# Reading a minibinder's interface, mutant by mutant

The target is a DUF2846 domain-containing protein from Caulobacter.

Target sequence: MALHGKFASAALGLIVMLGASPAPAQISAQAAAPTGSENVFIFRAYAEPTLWSTTLKIDGRNVATLKQNSFTAVQVAAGAHKLKLGWPLLSAQNNAELQVDIEPDKTYYFAIIGAAGIDHVEGNIIYVRDGSGFVPVEPEKGAPAIQACCTFTAPAAVRRSGD

Starting binder: MTIIYKEDKRIEVDLRLIDDGKARLELKAYDVDSDEVLQQETFTFDADEESIDRTLAAIFGGPGPVVRDLLLN

Computed backbone of the complex, before any changes:
Amino acid sequence: MALHGKFASAALGLIVMLGASPAPAQISAQAAAPTGSENVFIFRAYAEPTLWSTTLKIDGRNVATLKQNSFTAVQVAAGAHKLKLGWPLLSAQNNAELQVDIEPDKTYYFAIIGAAGIDHVEGNIIYVRDGSGFVPVEPEKGAPAIQACCTFTAPAAVRRSGD
Amino acid sequence: MTIIYKEDKRIEVDLRLIDDGKARLELKAYDVDSDEVLQQETFTFDADEESIDRTLAAIFGGPGPVVRDLLLN
């Protein structure tokens, strides 16, 4: 009774394990560089306020947390998508979003920008105006900018094609 | 004390000089509708002008100099 589950699971596990075992070293390379399949690159060369990391969401899913001088890369299906940029409550920076339309067979680069501006001051109160966002960048400028500025931050592990 | 309004949030900022030539900066974020403290953080750093300016610039970015002026009068 107790032995039937072990034998069946072990047999299937061995076949799957053999197929997956040859590539454990590829996990450490994922922390160092993109895989080459990505069509959307998001990078933060400089965005104020510099103390705080910002959270990137695509279509409501957390993709990465980006500090200064970092980038991430993802594969995004063709069609309409929403990029969101989230800042900690204490950062005094405003969140941002950008609606994008991804074409098949095109690679996209988006720079994260951020500067907190002052709308006006009343006594001891500062009213901040919006100063963060995404800027689309042509690939011939975006790729060299990333190479010059940025270290790779791997996107969230739950991100897979078709799942 | 200085107050920063950002969308639907109020951030209270207080800077105090403390012992040993240090400064303490306290940040409290409130929801403007519920008046509930959503988050707070405290930073301790050297109380010289350059350290204060650098810390406020890192925390606030462009508003940093105005925050400094309002806090220090």

Nothing here is measured: every structure and outcome is a computed prediction.

## 1. L38Y and A58L

Binder Leu38 rests on target Leu89, while binder Ala58 forms backbone hydrogen bonds with target Thr50 and Leu51. These replacements would probably compromise binding. Leu58 keeps the bonds, but Tyr38 only grazes Leu89, so lost hydrophobic contact may contribute.

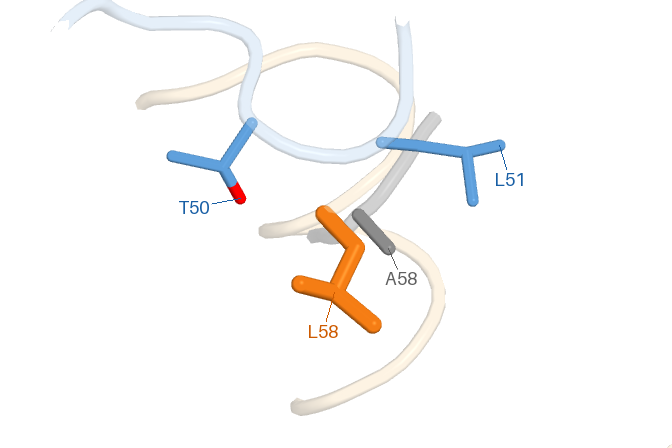
A58L beside target Thr50 and Leu51, with the old side chain gray, the new one orange and target residues blue. In every panel, a dashed line is a polar contact in that particular model; only those that persist from model to model count as bonds in the text.

## 2. K6R and F60K

Binder Lys6 touches target Ala92 and hydrogen-bonds to the Gln93 backbone; binder Phe60 skims target Pro49 and Ala116. The mutant is likely a far poorer binder than the parent sequence, the best design so far. Arg6 bonds to both Ala92 and Gln93, and Lys60 forms a salt bridge with target Asp130. These gains leave the result unexplained, though losing phenylalanine might weaken the binder's core.

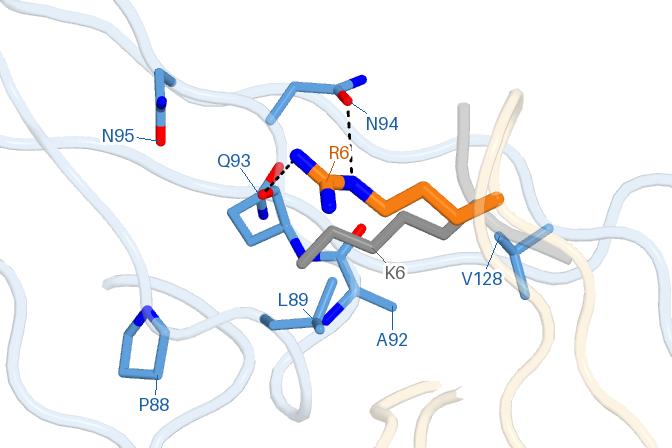
K6R near target Ala92, Gln93 and Asn94.

## 3. G21D and I59F

Binder Gly21 has no lasting target contact, and binder Ile59 makes a backbone hydrogen bond to target Trp52. Predicted affinity is diminished. Asp21 remains off the interface. Phe59 lies against target Leu51 and Trp52, but binder Phe43 loses Leu51, suggesting that the new ring crowds its neighbor.

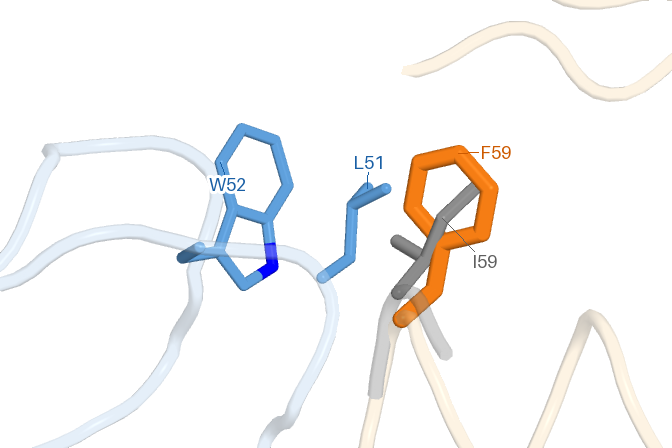
I59F with target Leu51 and Trp52.

## 4. E41N and A58M

Binder Glu41 leans on target Leu90, and binder Ala58 pairs with the backbone of target Thr50 and Leu51. Binding would probably be little changed. Met58 adds packing against Leu51, while Asn41 nearly loses Leu90, so small effects may cancel.

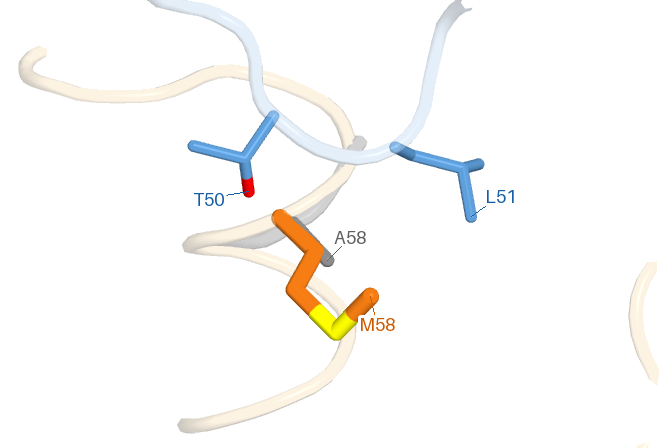
A58M with target Thr50 and Leu51.

## 5. E7Y and I59F

Binder Glu7 brushes target Asn94, and binder Ile59 bonds to target Trp52 through the backbone. This is likely a much poorer binder than the parent sequence. Tyr7 gains a hydrogen bond to Asn94; Phe59 packs against target Leu51 and Trp52 but loses its backbone bond. Both Phe59 mutants fare badly, casting suspicion on the ring without isolating it.

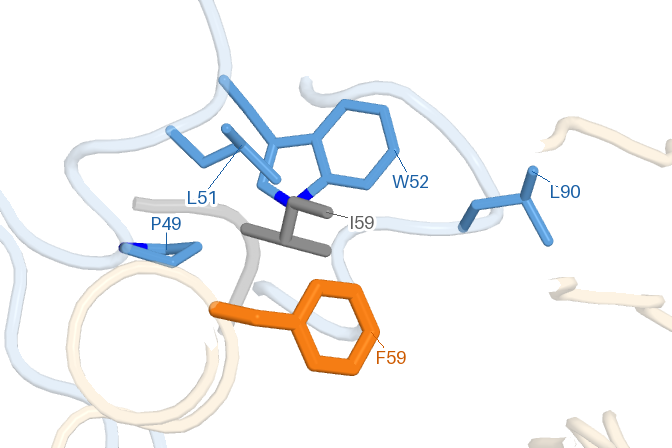
I59F amid target Pro49, Leu51, Trp52 and Leu90.

## 6. I11E and A29S

Binder Ile11 covers target Leu90 and Ala92, and binder Ala29 meets target Leu89. Predicted affinity falls sharply. Ser29 still meets Leu89, but Glu11 hardly reaches that loop, and binder Lys9 loses Leu89. A carboxylate is probably a poor cover for this greasy patch.

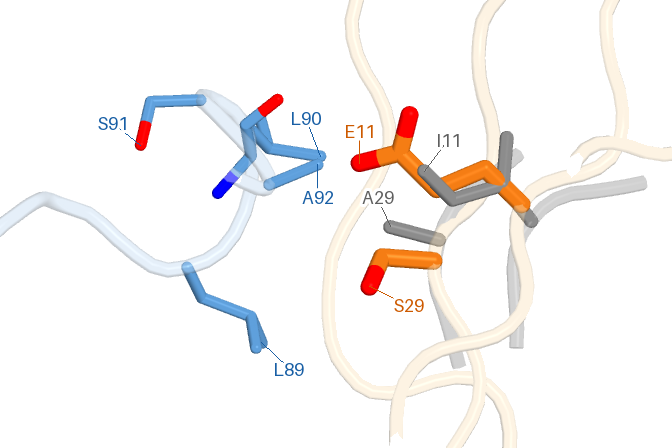
I11E and A29S beside target Leu89, Leu90, Ser91 and Ala92.

## 7. Q39Y and G61K

Binder Gln39 sits against target Leu90, while binder Gly61 lightly touches target Glu48 and Pro49. Binding would probably be severely compromised. The mutant cannot be placed reliably on the target, so its contacts are unknown. The binder's loop may need glycine's flexibility, or Tyr39 may be too bulky.

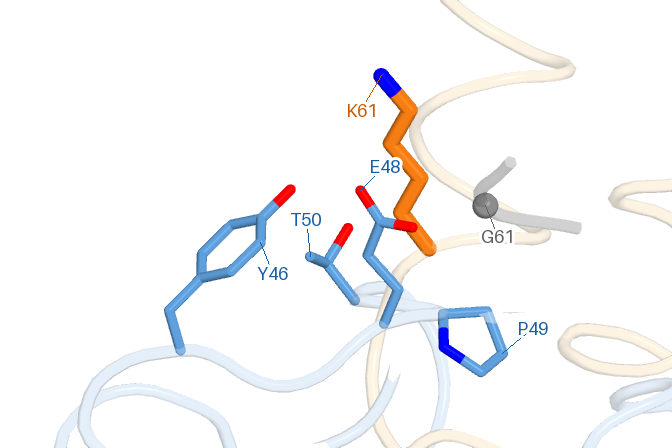
G61K overlaid on the parent sequence's pose, near target Tyr46, Glu48, Pro49 and Thr50.

## 8. I3T and V67R

Binder Ile3 pairs its backbone with target Asn124 and Ile126 and packs against Ile125; binder Val67 contacts target Ile126. The mutant is predicted to bind less well than the parent sequence. Thr3 preserves the pairing but loses Ile125, and Arg67 leaves Ile126. Both replacements put polar groups where nonpolar contacts were, a plausible cost.

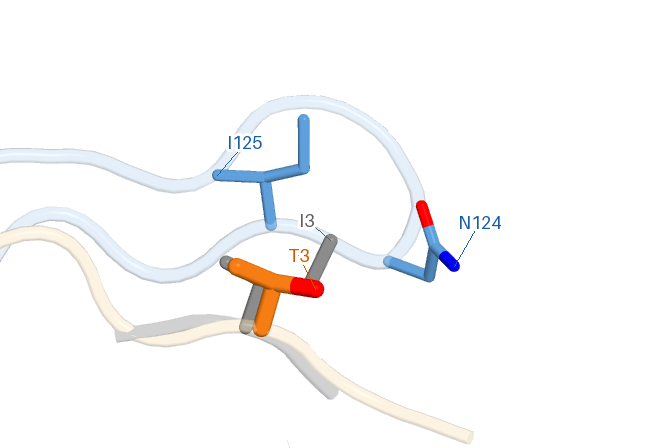
I3T near target Asn124 and Ile125, with the old binder overlaid on the new pose.

## 9. A23V and A58E

Binder Ala23 lies off the interface, and binder Ala58 bonds to the backbone of target Thr50 and Leu51. Predicted affinity improves, and this mutant becomes the parent sequence. Glu58 keeps those bonds and adds contact with Leu51, but so does Met58 in mutant 4, without a gain. Val23, still away from the target, might steady the fold; the contacts cannot assign credit.

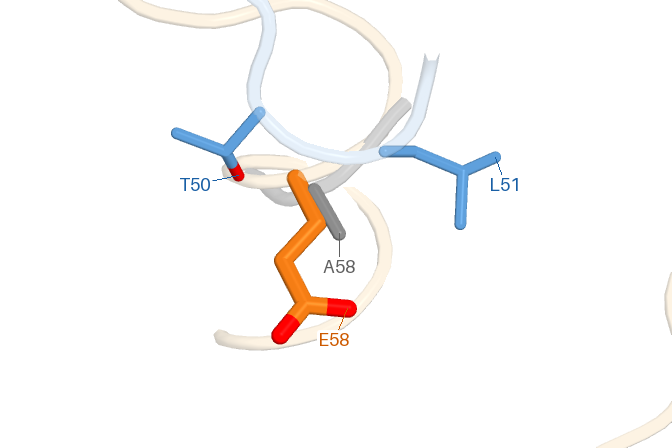
A58E with target Thr50 and Leu51.

## 10. P63L and V66T

Binder Pro63 lies on target Ala116, Gly117 and Ile118, and binder Val66 on target Ile118 and Ile126. Binding would probably improve, so both replacements carry forward. Thr66 retains valine's contacts, while Leu63 extends to Ile126, plausibly filling this hydrophobic surface better. Binder Lys6 also rearranges its hydrogen bonds.

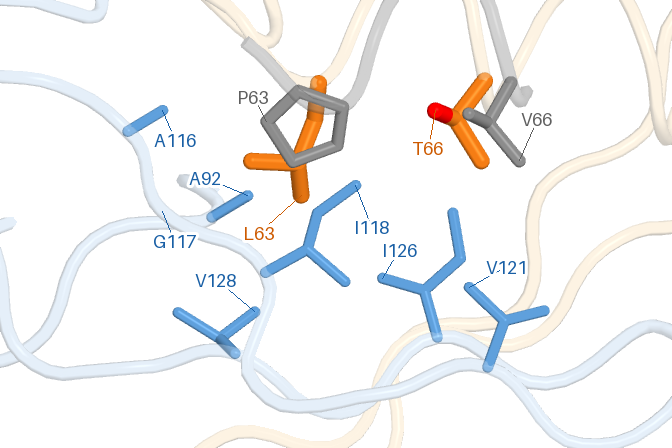
P63L and V66T near target Ala116, Gly117, Ile118 and Ile126.

## 11. E58M and L63F

Binder Glu58 pairs with the backbone of target Thr50 and Leu51; binder Leu63 spans target Ala116, Gly117, Ile118 and Ile126. The result is likely a poorer binder than the parent sequence. Met58 keeps the pairing, while Phe63 trades Gly117 and Ile126 for target Val128. The ring may fit less snugly, or Glu58 may be missed.

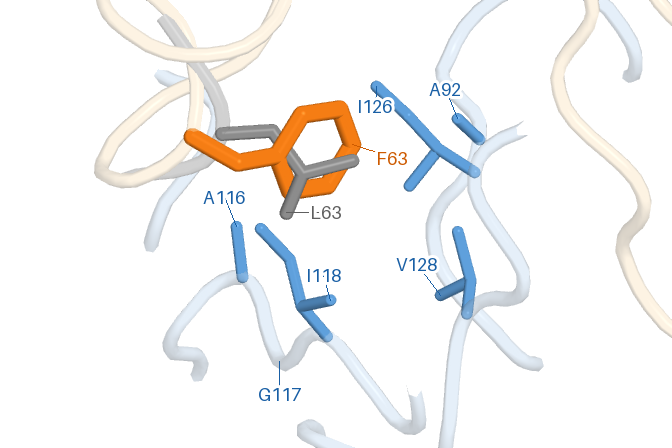
L63F among target Ala116, Ile118, Ile126 and Val128.

## 12. K6D and L63Y

Binder Lys6 hydrogen-bonds to the backbone of target Pro88, Ser91 and Gln93, and binder Leu63 occupies the patch around target Ile118. Predicted affinity is retained, and the parent sequence stays. Asp6 gives up those bonds, while Tyr63 exchanges target Ile126 for Val128. Lysine's network therefore seems dispensable and a ring at 63 tolerable, though new bonds from binder Gln39 may compensate.

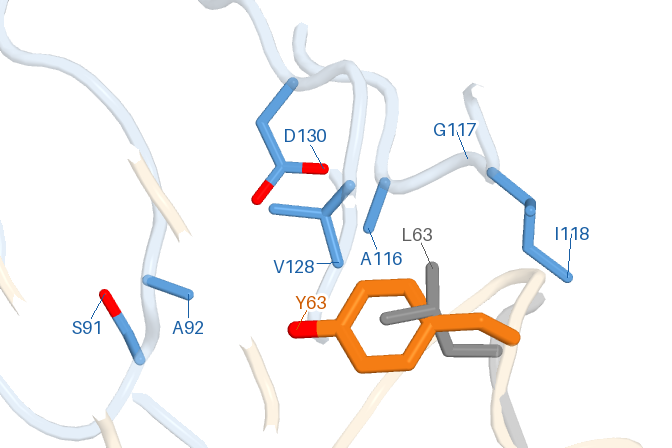
L63Y near target Ala116, Gly117, Ile118 and Val128.

## 13. T2V and Q39D

Binder Thr2 contacts target Ile126, and binder Gln39 contacts target Leu90. These replacements would probably improve binding, and they enter the parent sequence. Both residues keep their partners, so the contacts offer no clear explanation. Valine swaps a hydroxyl for a methyl, which may suit the nonpolar Ile126.

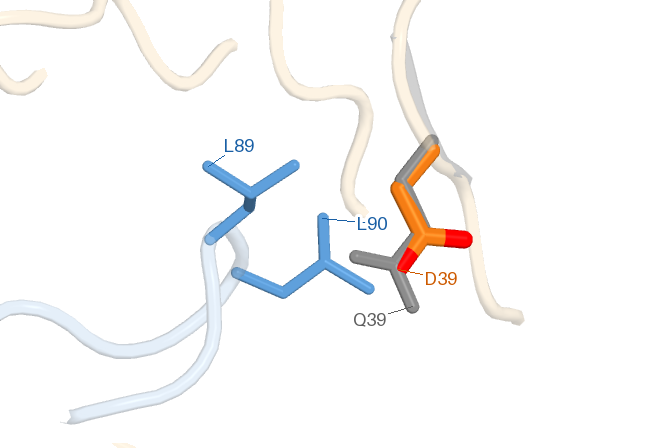
Q39D beside target Leu89 and Leu90.

## 14. K6T and I59V

Binder Lys6 bonds to the backbone of target Pro88, Ser91 and Gln93; binder Ile59 nestles against target Leu51 and Trp52. The mutant is likely on par with the parent sequence and is not kept. Thr6 touches target Ala92 and Val128, while binder Lys9 takes up bonding to the loop, perhaps standing in for Lys6. Val59 loses packing against Trp52 but keeps the backbone bond.

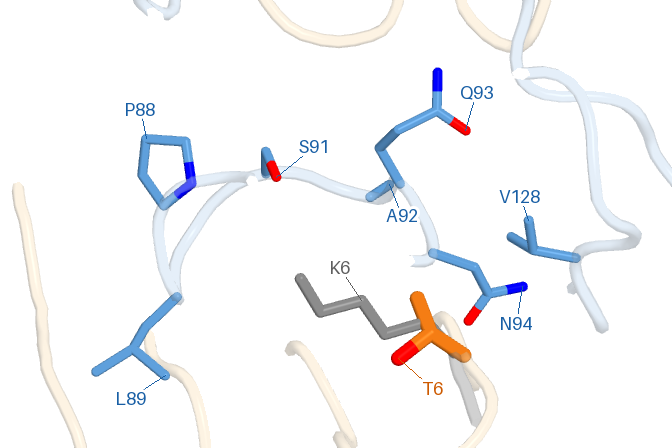
K6T near target Pro88, Ser91, Ala92, Gln93 and Val128.

## 15. Y5L and E41D

Binder Tyr5 packs against target Ile125 and Tyr127 and pairs its backbone with Ile126 and Val128; binder Glu41 grazes target Trp52 and Leu90. Predicted affinity holds level, leaving the parent sequence in place. Leu5 reproduces tyrosine's contacts and Asp41 stays peripheral, suggesting that position 5 needs no aromatic ring.

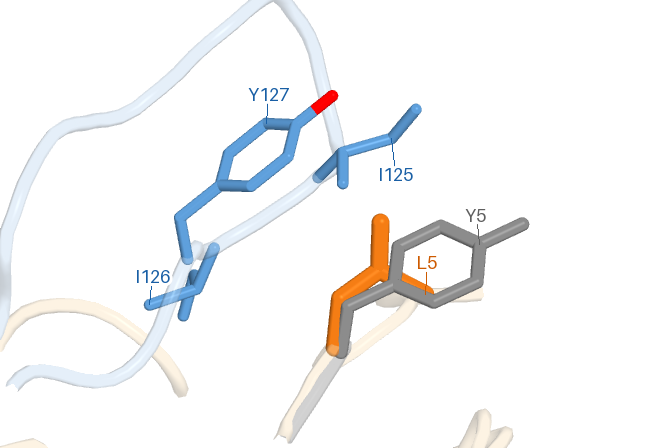
Y5L with target Ile125, Ile126 and Tyr127.

## 16. I11L and L63G

Binder Ile11 touches target Leu90, and binder Leu63 covers target Ala116, Gly117, Ile118 and Ile126. Binding would probably suffer greatly. Leu11 keeps Leu90, but Gly63 offers only a backbone bond to Ile118, and binder Tyr5 loses its pairing with target Val128. Emptying the hydrophobic patch is the likelier cause.

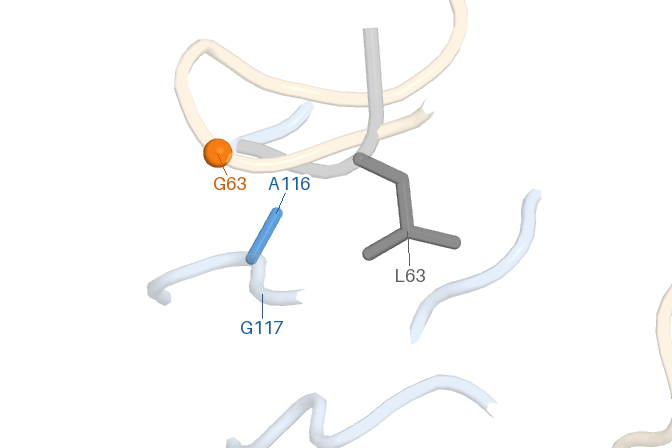
L63G near target Ala116 and Gly117, with the old binder overlaid on the new pose.

## 17. I3Y and F43E

Binder Ile3 lies along target Ile125, and binder Phe43 against target Leu51 and Trp52. This is likely a poorer binder than the parent sequence. Tyr3 preserves the strand pairing and Ile125 contact, whereas Glu43 abandons both partners and touches target Leu3 instead. Losing the phenylalanine's packing probably matters more.

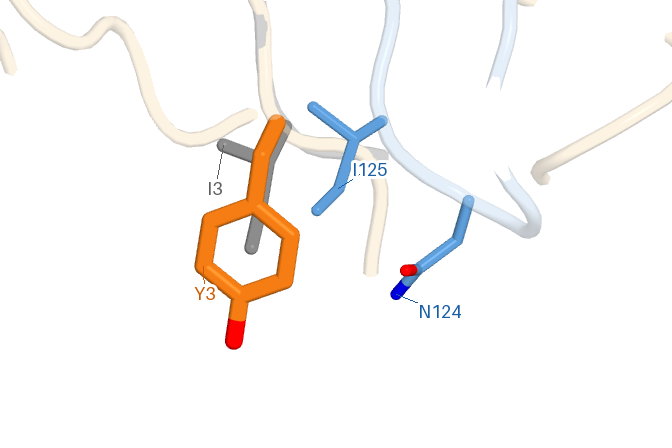
I3Y with target Asn124 and Ile125.

## What this target wants from a binder

Mutant 13 is the best design overall, carrying T2V, A23V, Q39D, A58E, P63L and V66T. Its interface is modelled with confidence, and it is predicted to bind far better than the start.

Final binder: MVIIYKEDKRIEVDLRLIDDGKVRLELKAYDVDSDEVLDQETFTFDADEESIDRTLAEIFGGLGPTVRDLLLN

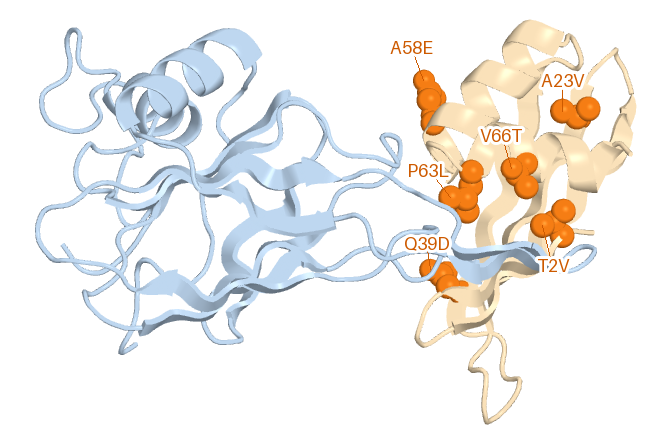
The final complex, with the target pale blue, the binder pale orange and side chains that differ from the start as orange spheres.

The predictions favor a binder whose first strand pairs with target Asn124, Ile126 and Val128, with hydrophobic side chains at binder positions 2, 3 and 5. They favor leucine at 63, supported by Thr66 and Leu70, over the target's Ile118 and Ile126 surface. Target Leu89 and Leu90 suit nonpolar partners such as binder Ile11, Ala29 and Leu38. Target Leu51 and Trp52 suit binder Phe43 and an aliphatic residue at 59, with backbone bonds from 58 and 59. Binder Glu58 and Asp39 are compatible with this rim, while positions 6 and 41 appear more forgiving.

The predictions argue against charges at binder positions 11, 43 and 67, phenylalanine at 59 and glycine at 63, and suggest leaving Phe60 and Gly61 alone. Because replacements come in pairs, each preference is an inference, but preserving hydrophobic cover and backbone pairing looks more valuable than adding side-chain hydrogen bonds or salt bridges.